# Side-chain swaps in a minibinder against a BrnT family toxin

The target was a BrnT family toxin from Rhodobium, possibly a single domain of it, and the binder was a 94-residue minibinder.

Target sequence: MRFLESQEFPEFEWNERKSESNLEKHGFDFDDAISVFEQPHLVDPCDFPDEERLLAIGLLEGVEIAVIYTIRNQNCRVISARRARKNERRAYHQAIRWLEGEGQDRLGTGQKPDR

Starting design: QKNYSFTLPLEGSKEPNPVFVEEDKERIEVLIDANAALTEAQKEELARQALAVLGLKVTPGEVSESHGITLFPFITKKGKKVYINVPDEEPEDQ

In silico complex, binder last:
């Protein structure tokens, strides 16, 4: 997994019916979910045959979420979004602790979450 | 690109499962957004039902799983790719 402090995209796109269904199922829509890109988040590739898909793990209003996306013509297309899994939450918090230790005094032995 | 949706029933589920289809020249991508935890057999049954609703005759490829999504890949006789995605239920908090 790579750690990014933020990532900008010219635009976001998604299937509106999926976004509406996500709100009903998980309590947030894709317009909510993309806020993870404005703040520190982890990125990992997904196994998908014909295009590069990526998983972002970050916070939405204090809750760890996972957003699957792809990049099309520099735009972010949101494929799906959900609550983060236990191992994903663990990885996210390890990354955040490393940043907080580094930002505070660098005396803490920063432990990078994964590479 | 064509986007449309329908629902599929699942034995033991009170609510229908939304199915979202996105189709273009190169592929048909399907998301079966099930409302419950699914066994592997249930995921296969939903994928089969989705193909039946779409009226597709396909050859299956190798099933894979990545980041909580099970992917059932298929190819039509004309070589068009069909991907049926079935998300896993939730975080493995056991």
């Amino acid at each position: 997994m790579r750690f990014l402090e933020s990532q900008e995209f010219p635009e976001f796109e998604w299937n509106e019916r999926k976004s509406e269904s996500n709100l009903e199922k998980h309590g947030f829509d894709f317009d909510d979910a993309i806020s993870v890109f404005e703040q520190p988040h982890l990125v990992d590739p997904c196994d998908f045959p014909d295009e590069e898909r990526l998983l972002a793990i970050g916070l939405l209003e204090g809750v760890e979420i996972a957003v699957i996306y792809t990049i099309r013509n520099q735009n972010c297309r949101v494929i799906s979004a959900r609550r983060a899994r236990k191992n994903e939450r663990r990885a996210y918090h390890q990354a955040i602790r490393w940043l907080e230790g580094e930002g505070q005094d660098r005396l803490g032995t920063g432990q990078k979450p994964d590479r | 690109q064509k986007n449309y949706s329908f629902t599929l029933p699942l034995e033991g589920s009170k609510e229908p499962n939304p199915v979202f289809v996105e189709e273009d020249k190169e592929r048909i991508e399907v998301l079966i957004d099930a409302n419950a935890a699914l066994t592997e057999a249930q995921k296969e049954e939903l994928a089969r039902q989705a193909l039946a609703v779409l009226g597709l005759k396909v050859t299956p490829g190798e099933v894979s799983e990545s980041h909580g999504i099970t992917l059932f890949p298929f190819i039509t006789k004309k070589g068009k790719k069909v991907y049926i995605n079935v998300p896993d239920e939730e975080p493995e908090d056991q």

All structures and effects came from computation, not experiment.

The starting design laid its strands across the target. Binder Phe20 rested on target helix residues Arg17, Lys18 and Ser21, while binder Glu22 and Asp33 paired with nearby positive charges. Binder His67 sat against the target strand around Asp44, and binder Leu71, Lys81 and Tyr83 covered the target loop from Phe48 to Asp50.

Every swap was made in the binder, and each variant was compared with the template, the best design up to that point.

## The helix face and the acidic loop

Swapping phenylalanine 20 to glutamine, histidine 67 to tyrosine and tyrosine 83 to methionine was expected to weaken binding greatly. The binder shifted on the target. Gln20 lost target Ser21, the bulkier Tyr67 lost the hydrogen bonds to target Pro45 and Arg82, and Met83 left target Phe48, Pro49 and Asp50 for Glu51. No single swap could be blamed.

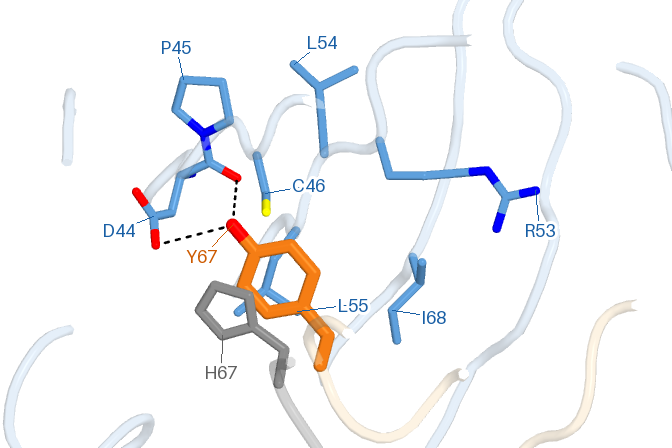
Histidine 67 to tyrosine near target Asp44, Cys46 and Leu55, with the old side chain gray, the new one orange and target residues blue. In every panel, a dashed line is a polar contact in that particular model; some don't hold up in repeat predictions, and the text doesn't count them.

Bearing arginine 27 to isoleucine and lysine 81 to histidine, the binder was predicted to bind less strongly. Arg27 had formed a salt bridge with target Glu51, and Lys81 with target Asp50. Neither replacement held a steady contact, suggesting that this acidic loop favored long, positive side chains.

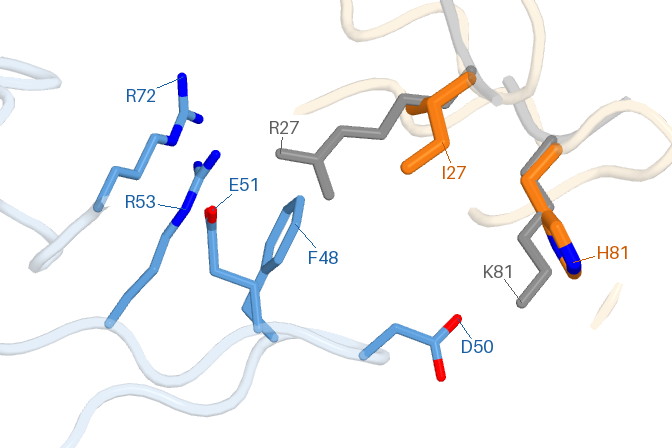
Arginine 27 to isoleucine and lysine 81 to histidine near target Asp50, Glu51 and Arg53.

For the variant with glutamate 22 to aspartate, tyrosine 83 to serine and aspartate 93 to lysine, predicted binding strength shrank sharply. Asp22 kept the links to target Asn15, Lys18 and Arg77. Ser83, however, was too small to cover the target loop as the ring had, and Lys93 gave up a salt bridge to target Lys86.

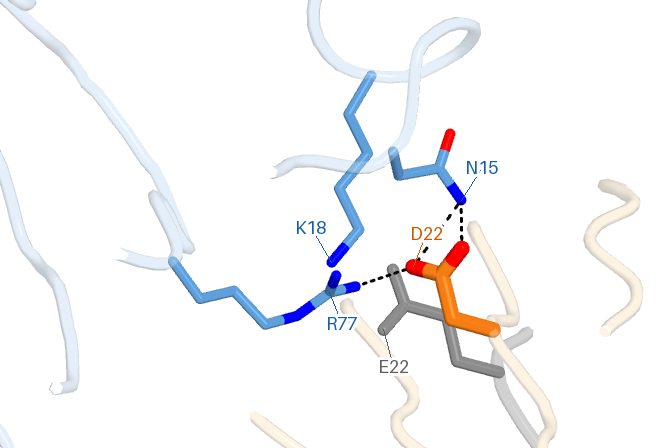
Glutamate 22 to aspartate beside target Asn15, Lys18 and Arg77.

Changing glutamate 22 to asparagine and lysine 81 to phenylalanine was expected to weaken binding severely. The variant could not be placed reliably, so its contacts were unknown. Both swaps removed charges that had paired with the target, at Lys18 and Arg77 and at Asp50, a plausible cause.

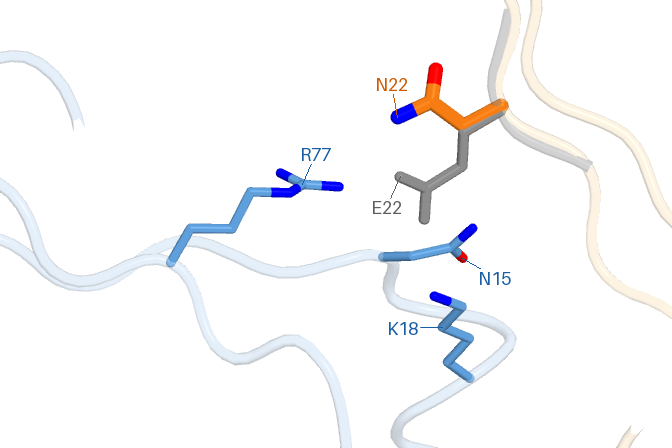
Glutamate 22 to asparagine, laid onto the template's pose, near target Asn15, Lys18 and Arg77.

With alanine 34 to arginine and lysine 81 to tyrosine, the binder bound less strongly in the model. Position 34 held target Lys25 through its backbone, and arginine preserved that bond. Tyr81 only grazed target Asp50, which again pointed to the lost salt bridge.

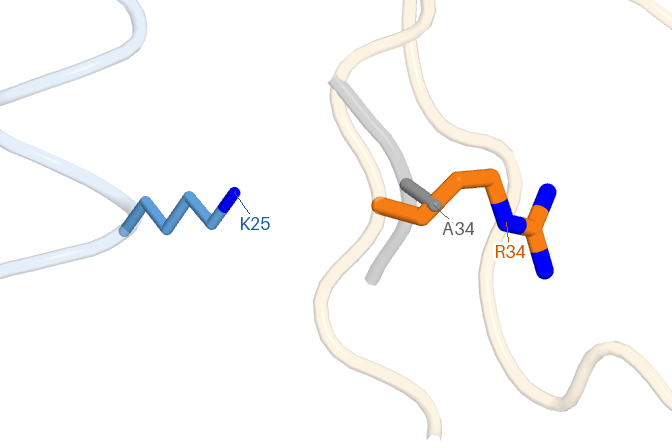
Alanine 34 to arginine beside target Lys25.

## Charged residues around the interface

For glutamate 22 to aspartate with glycine 68 to glutamate, computed binding strength fell steeply. No dependable placement emerged. Asp22 had kept its contacts earlier, so suspicion fell on loop residue Gly68, which had brushed target Arg85 and may have provided a backbone shape that other residues adopt poorly.

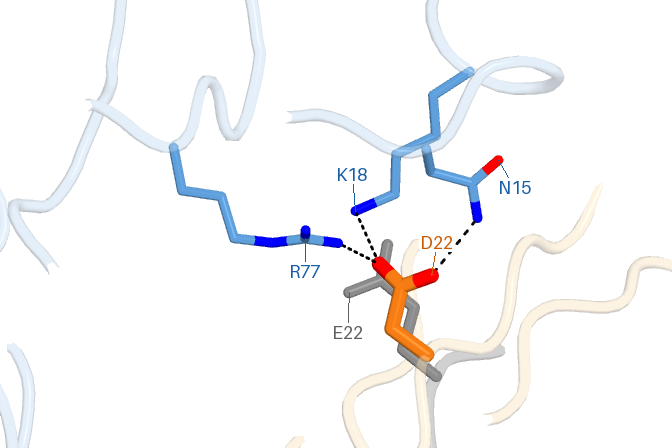
Glutamate 22 to aspartate near target Asn15, Lys18 and Arg77.

Swapping glutamate 29 to serine and glutamate 92 to alanine was expected to weaken binding greatly. Ser29 lost the salt bridge to target Arg53, though also an unfavorable approach to target Glu51. Position 92 had no steady contact either way. These changes hardly accounted for so large a drop.

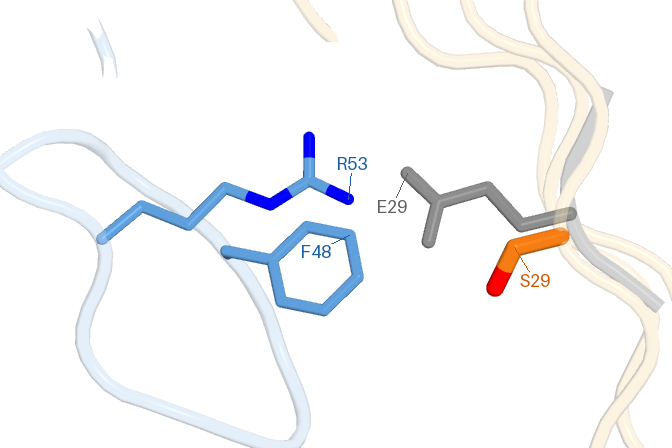
Glutamate 29 to serine near target Phe48 and Arg53.

Bearing aspartate 33 to glycine and glycine 68 to alanine, the binder was predicted to bind far less strongly. Gly33 lost the salt bridge to target Lys25, and glycine also tends to destabilize a strand. Ala68 gained contact with target Arg85 but may have strained its own loop.

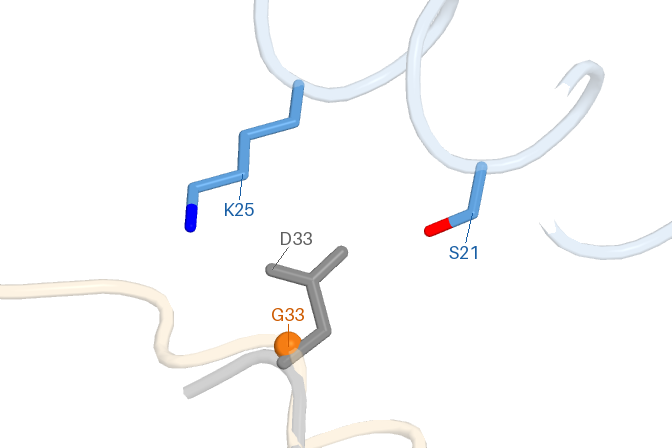
Aspartate 33 to glycine near target Ser21 and Lys25.

For arginine 27 to asparagine with glycine 68 to alanine, modelled binding strength shrank drastically. The binder's position was uncertain. Asparagine lacked the charge that had paired with target Glu51, and Gly68 had once more been replaced; either could have contributed.

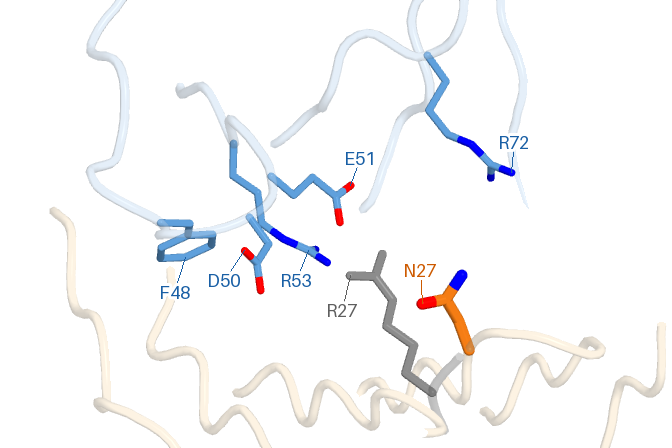
Arginine 27 to asparagine near target Glu51, Arg53 and Arg72.

## The helix and the Phe48 patch

Changing serine 5 to aspartate and leucine 31 to tyrosine was expected to improve binding. Ser5 had only skimmed target Arg17, whereas Asp5 formed a salt bridge with it. Tyr31 kept leucine's contact with target Lys18, reached target Ile79 and hydrogen-bonded to target Arg53. Either swap could have supplied the gain, and this variant became the template.

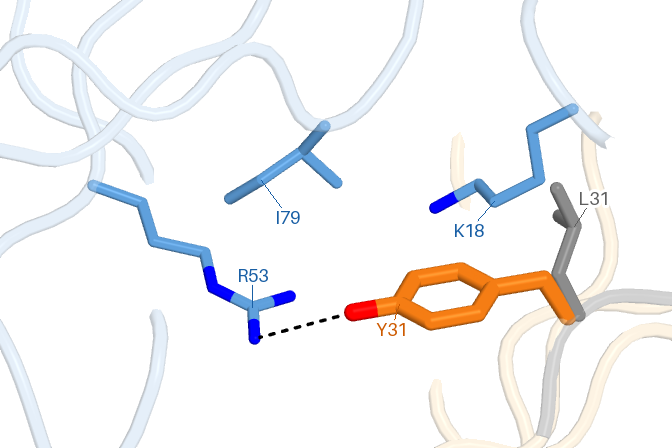
Leucine 31 to tyrosine among target Lys18, Arg53 and Ile79.

With glutamate 29 to alanine, leucine 71 to tyrosine and glutamate 90 to aspartate, the binder was predicted to bind less strongly. Ala29 lost the salt bridge to target Arg53, and the shorter Asp90 lost one to target Arg85. Tyr71 stayed on target Phe48 but no longer met Pro49.

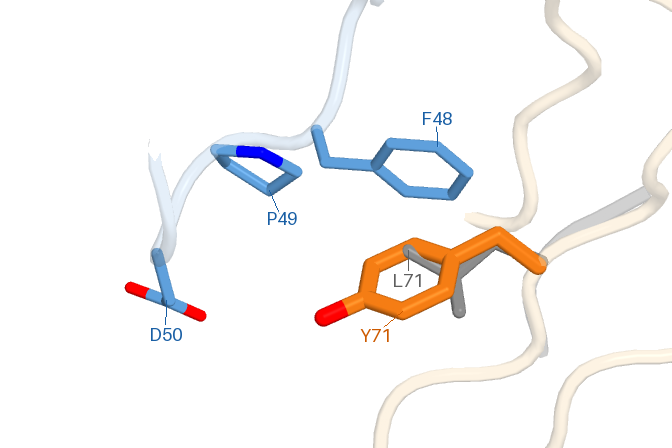
Leucine 71 to tyrosine beside target Phe48, Pro49 and Asp50.

For leucine 71 to glutamine with aspartate 93 to asparagine, computed binding strength declined. Gln71 kept target Phe48 but lost Pro49, and binder Tyr83 slipped off both. Position 93 had made only a glancing contact, so the likelier cause was a polar amide on a nonpolar patch.

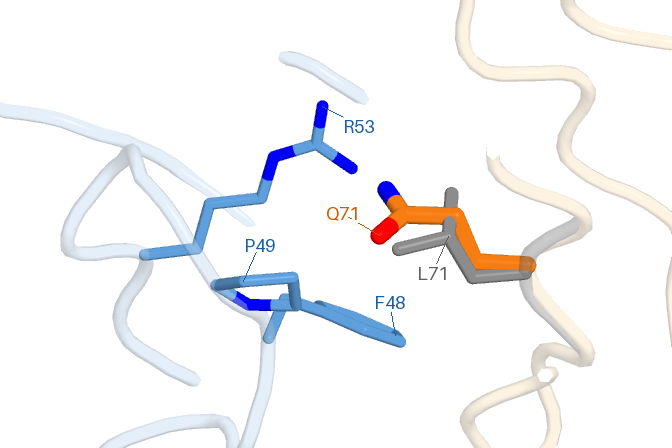
Leucine 71 to glutamine near target Phe48, Pro49 and Arg53.

## The Arg82 edge and the helix face

Swapping proline 9 to lysine, lysine 57 to glutamate and proline 87 to glutamate was expected to improve binding. Positions 9 and 57 made no steady target contact before or after. Glu87, unlike the proline, hydrogen-bonded to target Ser80 and formed a salt bridge with target Arg82, making it the likeliest contributor. All three swaps entered the template, although Tyr31 lost its bond to target Arg53.

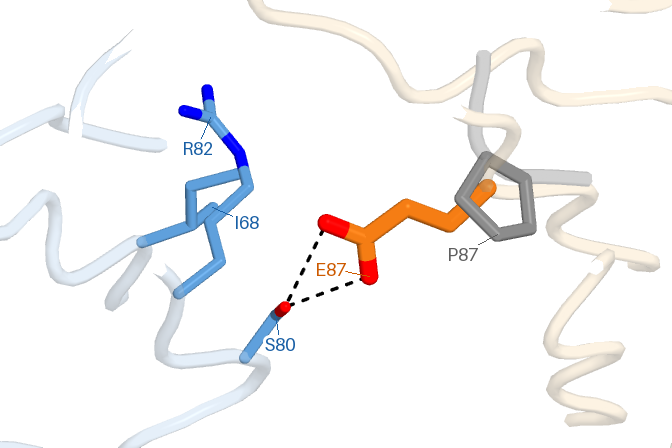
Proline 87 to glutamate near target Ile68, Ser80 and Arg82.

Bearing phenylalanine 20 to leucine, valine 21 to leucine and glutamate 90 to lysine, the binder bound less strongly in the model. Leu20 covered target Arg17 and Lys18 but missed Ser21, and Leu21 added only faint contact. Lys90 withdrew from target Arg85 and Lys86, as might be expected of a positive charge there.

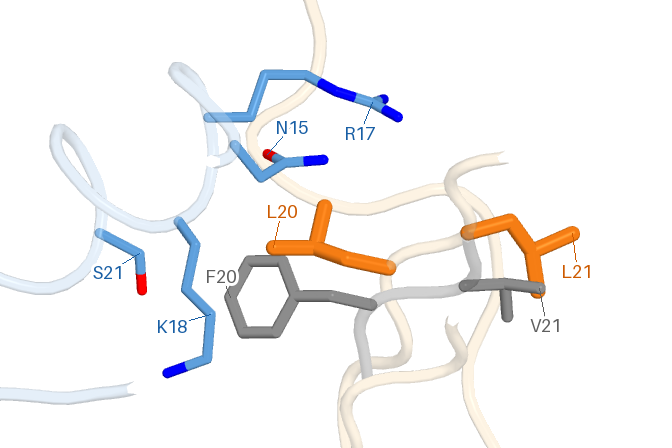
Phenylalanine 20 to leucine and valine 21 to leucine near target Asn15, Arg17, Lys18 and Ser21.

For glutamate 29 to isoleucine with glutamate 89 to aspartate, predicted binding strength persisted. Asp89 kept the salt bridge to target Lys25. In this template Glu29 was not paired with target Arg53 and lay near the like-charged target Glu51, so isoleucine probably had little to lose. The template was kept.

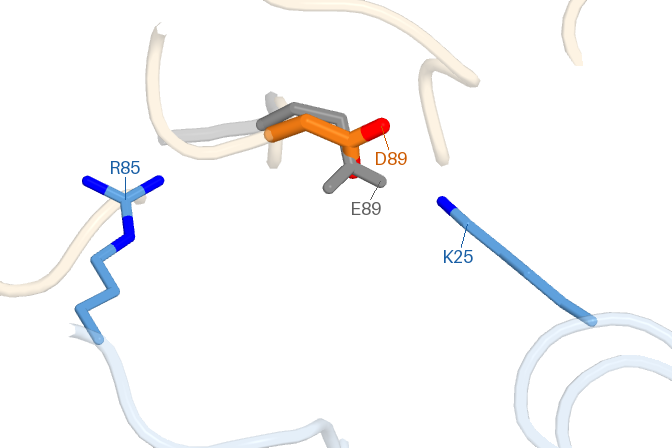
Glutamate 89 to aspartate near target Lys25 and Arg85.

Changing lysine 14 to serine and valine 19 to threonine was expected to improve binding. Neither position touched the target steadily, before or after. Binder Ser66 regained its hydrogen bond to the backbone of target Asp47 while other contacts faded, leaving the gain largely unexplained. This variant became the template.

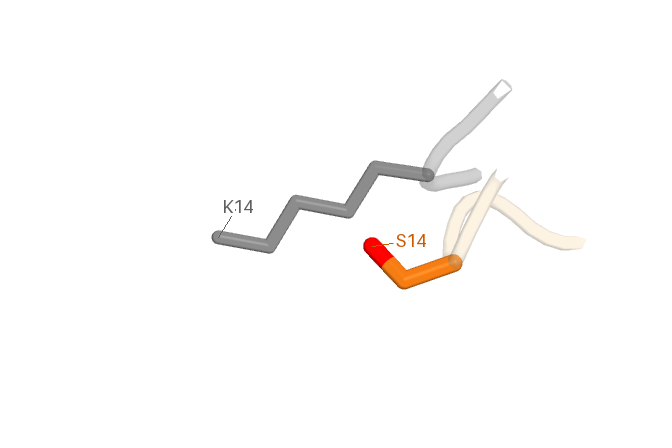
Lysine 14 to serine, with no target residue close enough to be drawn.

## The ring-bearing positions

With phenylalanine 20 to alanine and histidine 67 to aspartate, the binder was predicted to bind far less strongly. It found no reliable seat on the target. Alanine removed the ring from the target helix, and aspartate put a negative charge where histidine had hydrogen-bonded to target Asp44. Both were plausible causes.

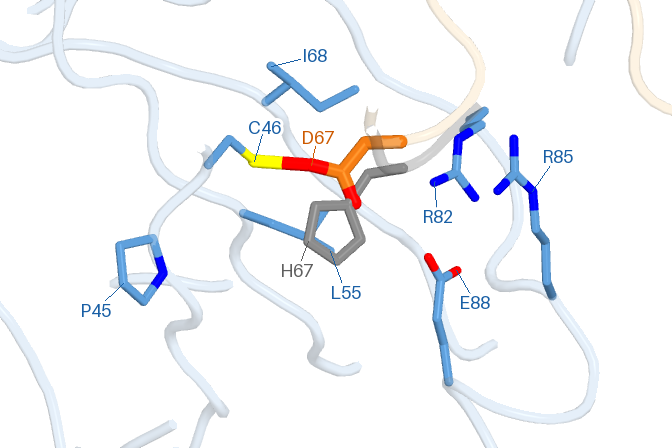
Histidine 67 to aspartate near target Pro45, Cys46, Leu55 and Arg82.

For tyrosine 31 to phenylalanine with aspartate 33 to histidine, modelled binding strength held about level. Phe31 kept the contacts with target Lys18 and Ile79, suggesting that the ring mattered more than the hydroxyl. His33 lost the salt bridge to target Lys25, while binder Glu22 regained one with target Lys18. Neither swap was carried forward.

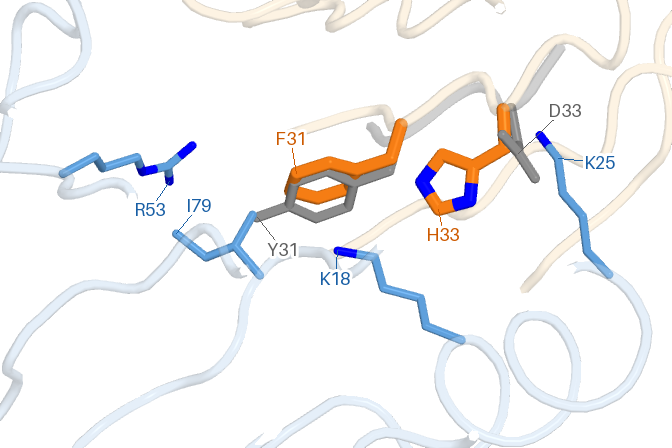
Tyrosine 31 to phenylalanine and aspartate 33 to histidine near target Lys18, Lys25 and Ile79.

Swapping leucine 71 to valine and tyrosine 83 to arginine was expected to leave binding about as it was. Val71 kept target Phe48 but lost Pro49. Arg83 traded the ring's contacts for a salt bridge with target Glu51, which binder Arg27 released, and binder Ser64 and Ser66 met target Phe48. Gains and losses apparently balanced, and the template stood.

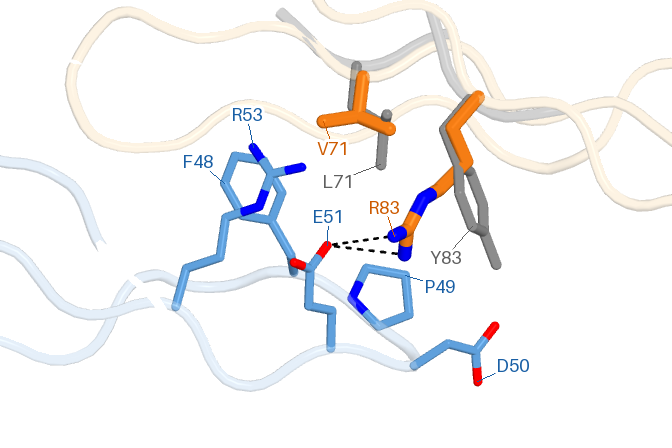
Tyrosine 83 to arginine and leucine 71 to valine beside target Phe48, Pro49, Asp50, Glu51 and Arg53.

## What the predictions favored

The best design carried Asp5, Lys9, Ser14, Thr19, Tyr31, Glu57 and Glu87. It was predicted to bind far more strongly than the start, with a confidently modelled interface.

Final design: QKNYDFTLKLEGSSEPNPTFVEEDKERIEVYIDANAALTEAQKEELARQALAVLGLEVTPGEVSESHGITLFPFITKKGKKVYINVEDEEPEDQ

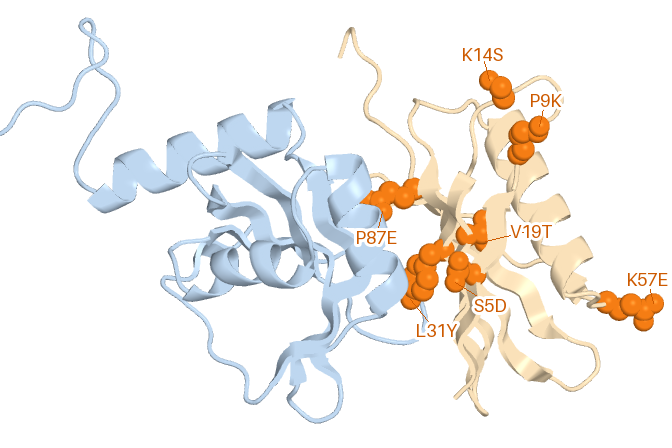
The final complex, with the target pale blue, the binder pale orange and side chains that differ from the start as orange spheres.

Because swaps always came in groups, each preference was an inference. The predictions favored acidic binder residues facing the target's positive charges: Asp5 at Arg17, Glu22 at Arg77, Glu87 at Arg82 and Glu90 beside Arg85. They favored the reverse at the target's acidic loop, with binder Arg27 at Glu51 and Lys81 at Asp50.

Between the charges, they favored binder Phe20 on the target helix, an aromatic ring at position 31 against target Lys18 and Ile79, and His67 hydrogen-bonding around target Asp44. The target's Phe48 patch suited leucine at binder position 71 and tyrosine at 83, although valine and arginine together were tolerated. Binder positions 29 and 33 could lose their charge in some combinations.

The changes to avoid were replacing binder Phe20, His67 or Gly68, removing the charge at 22, 27 or 81, and putting a positive charge at 90. Every variant that did so was predicted to bind more weakly.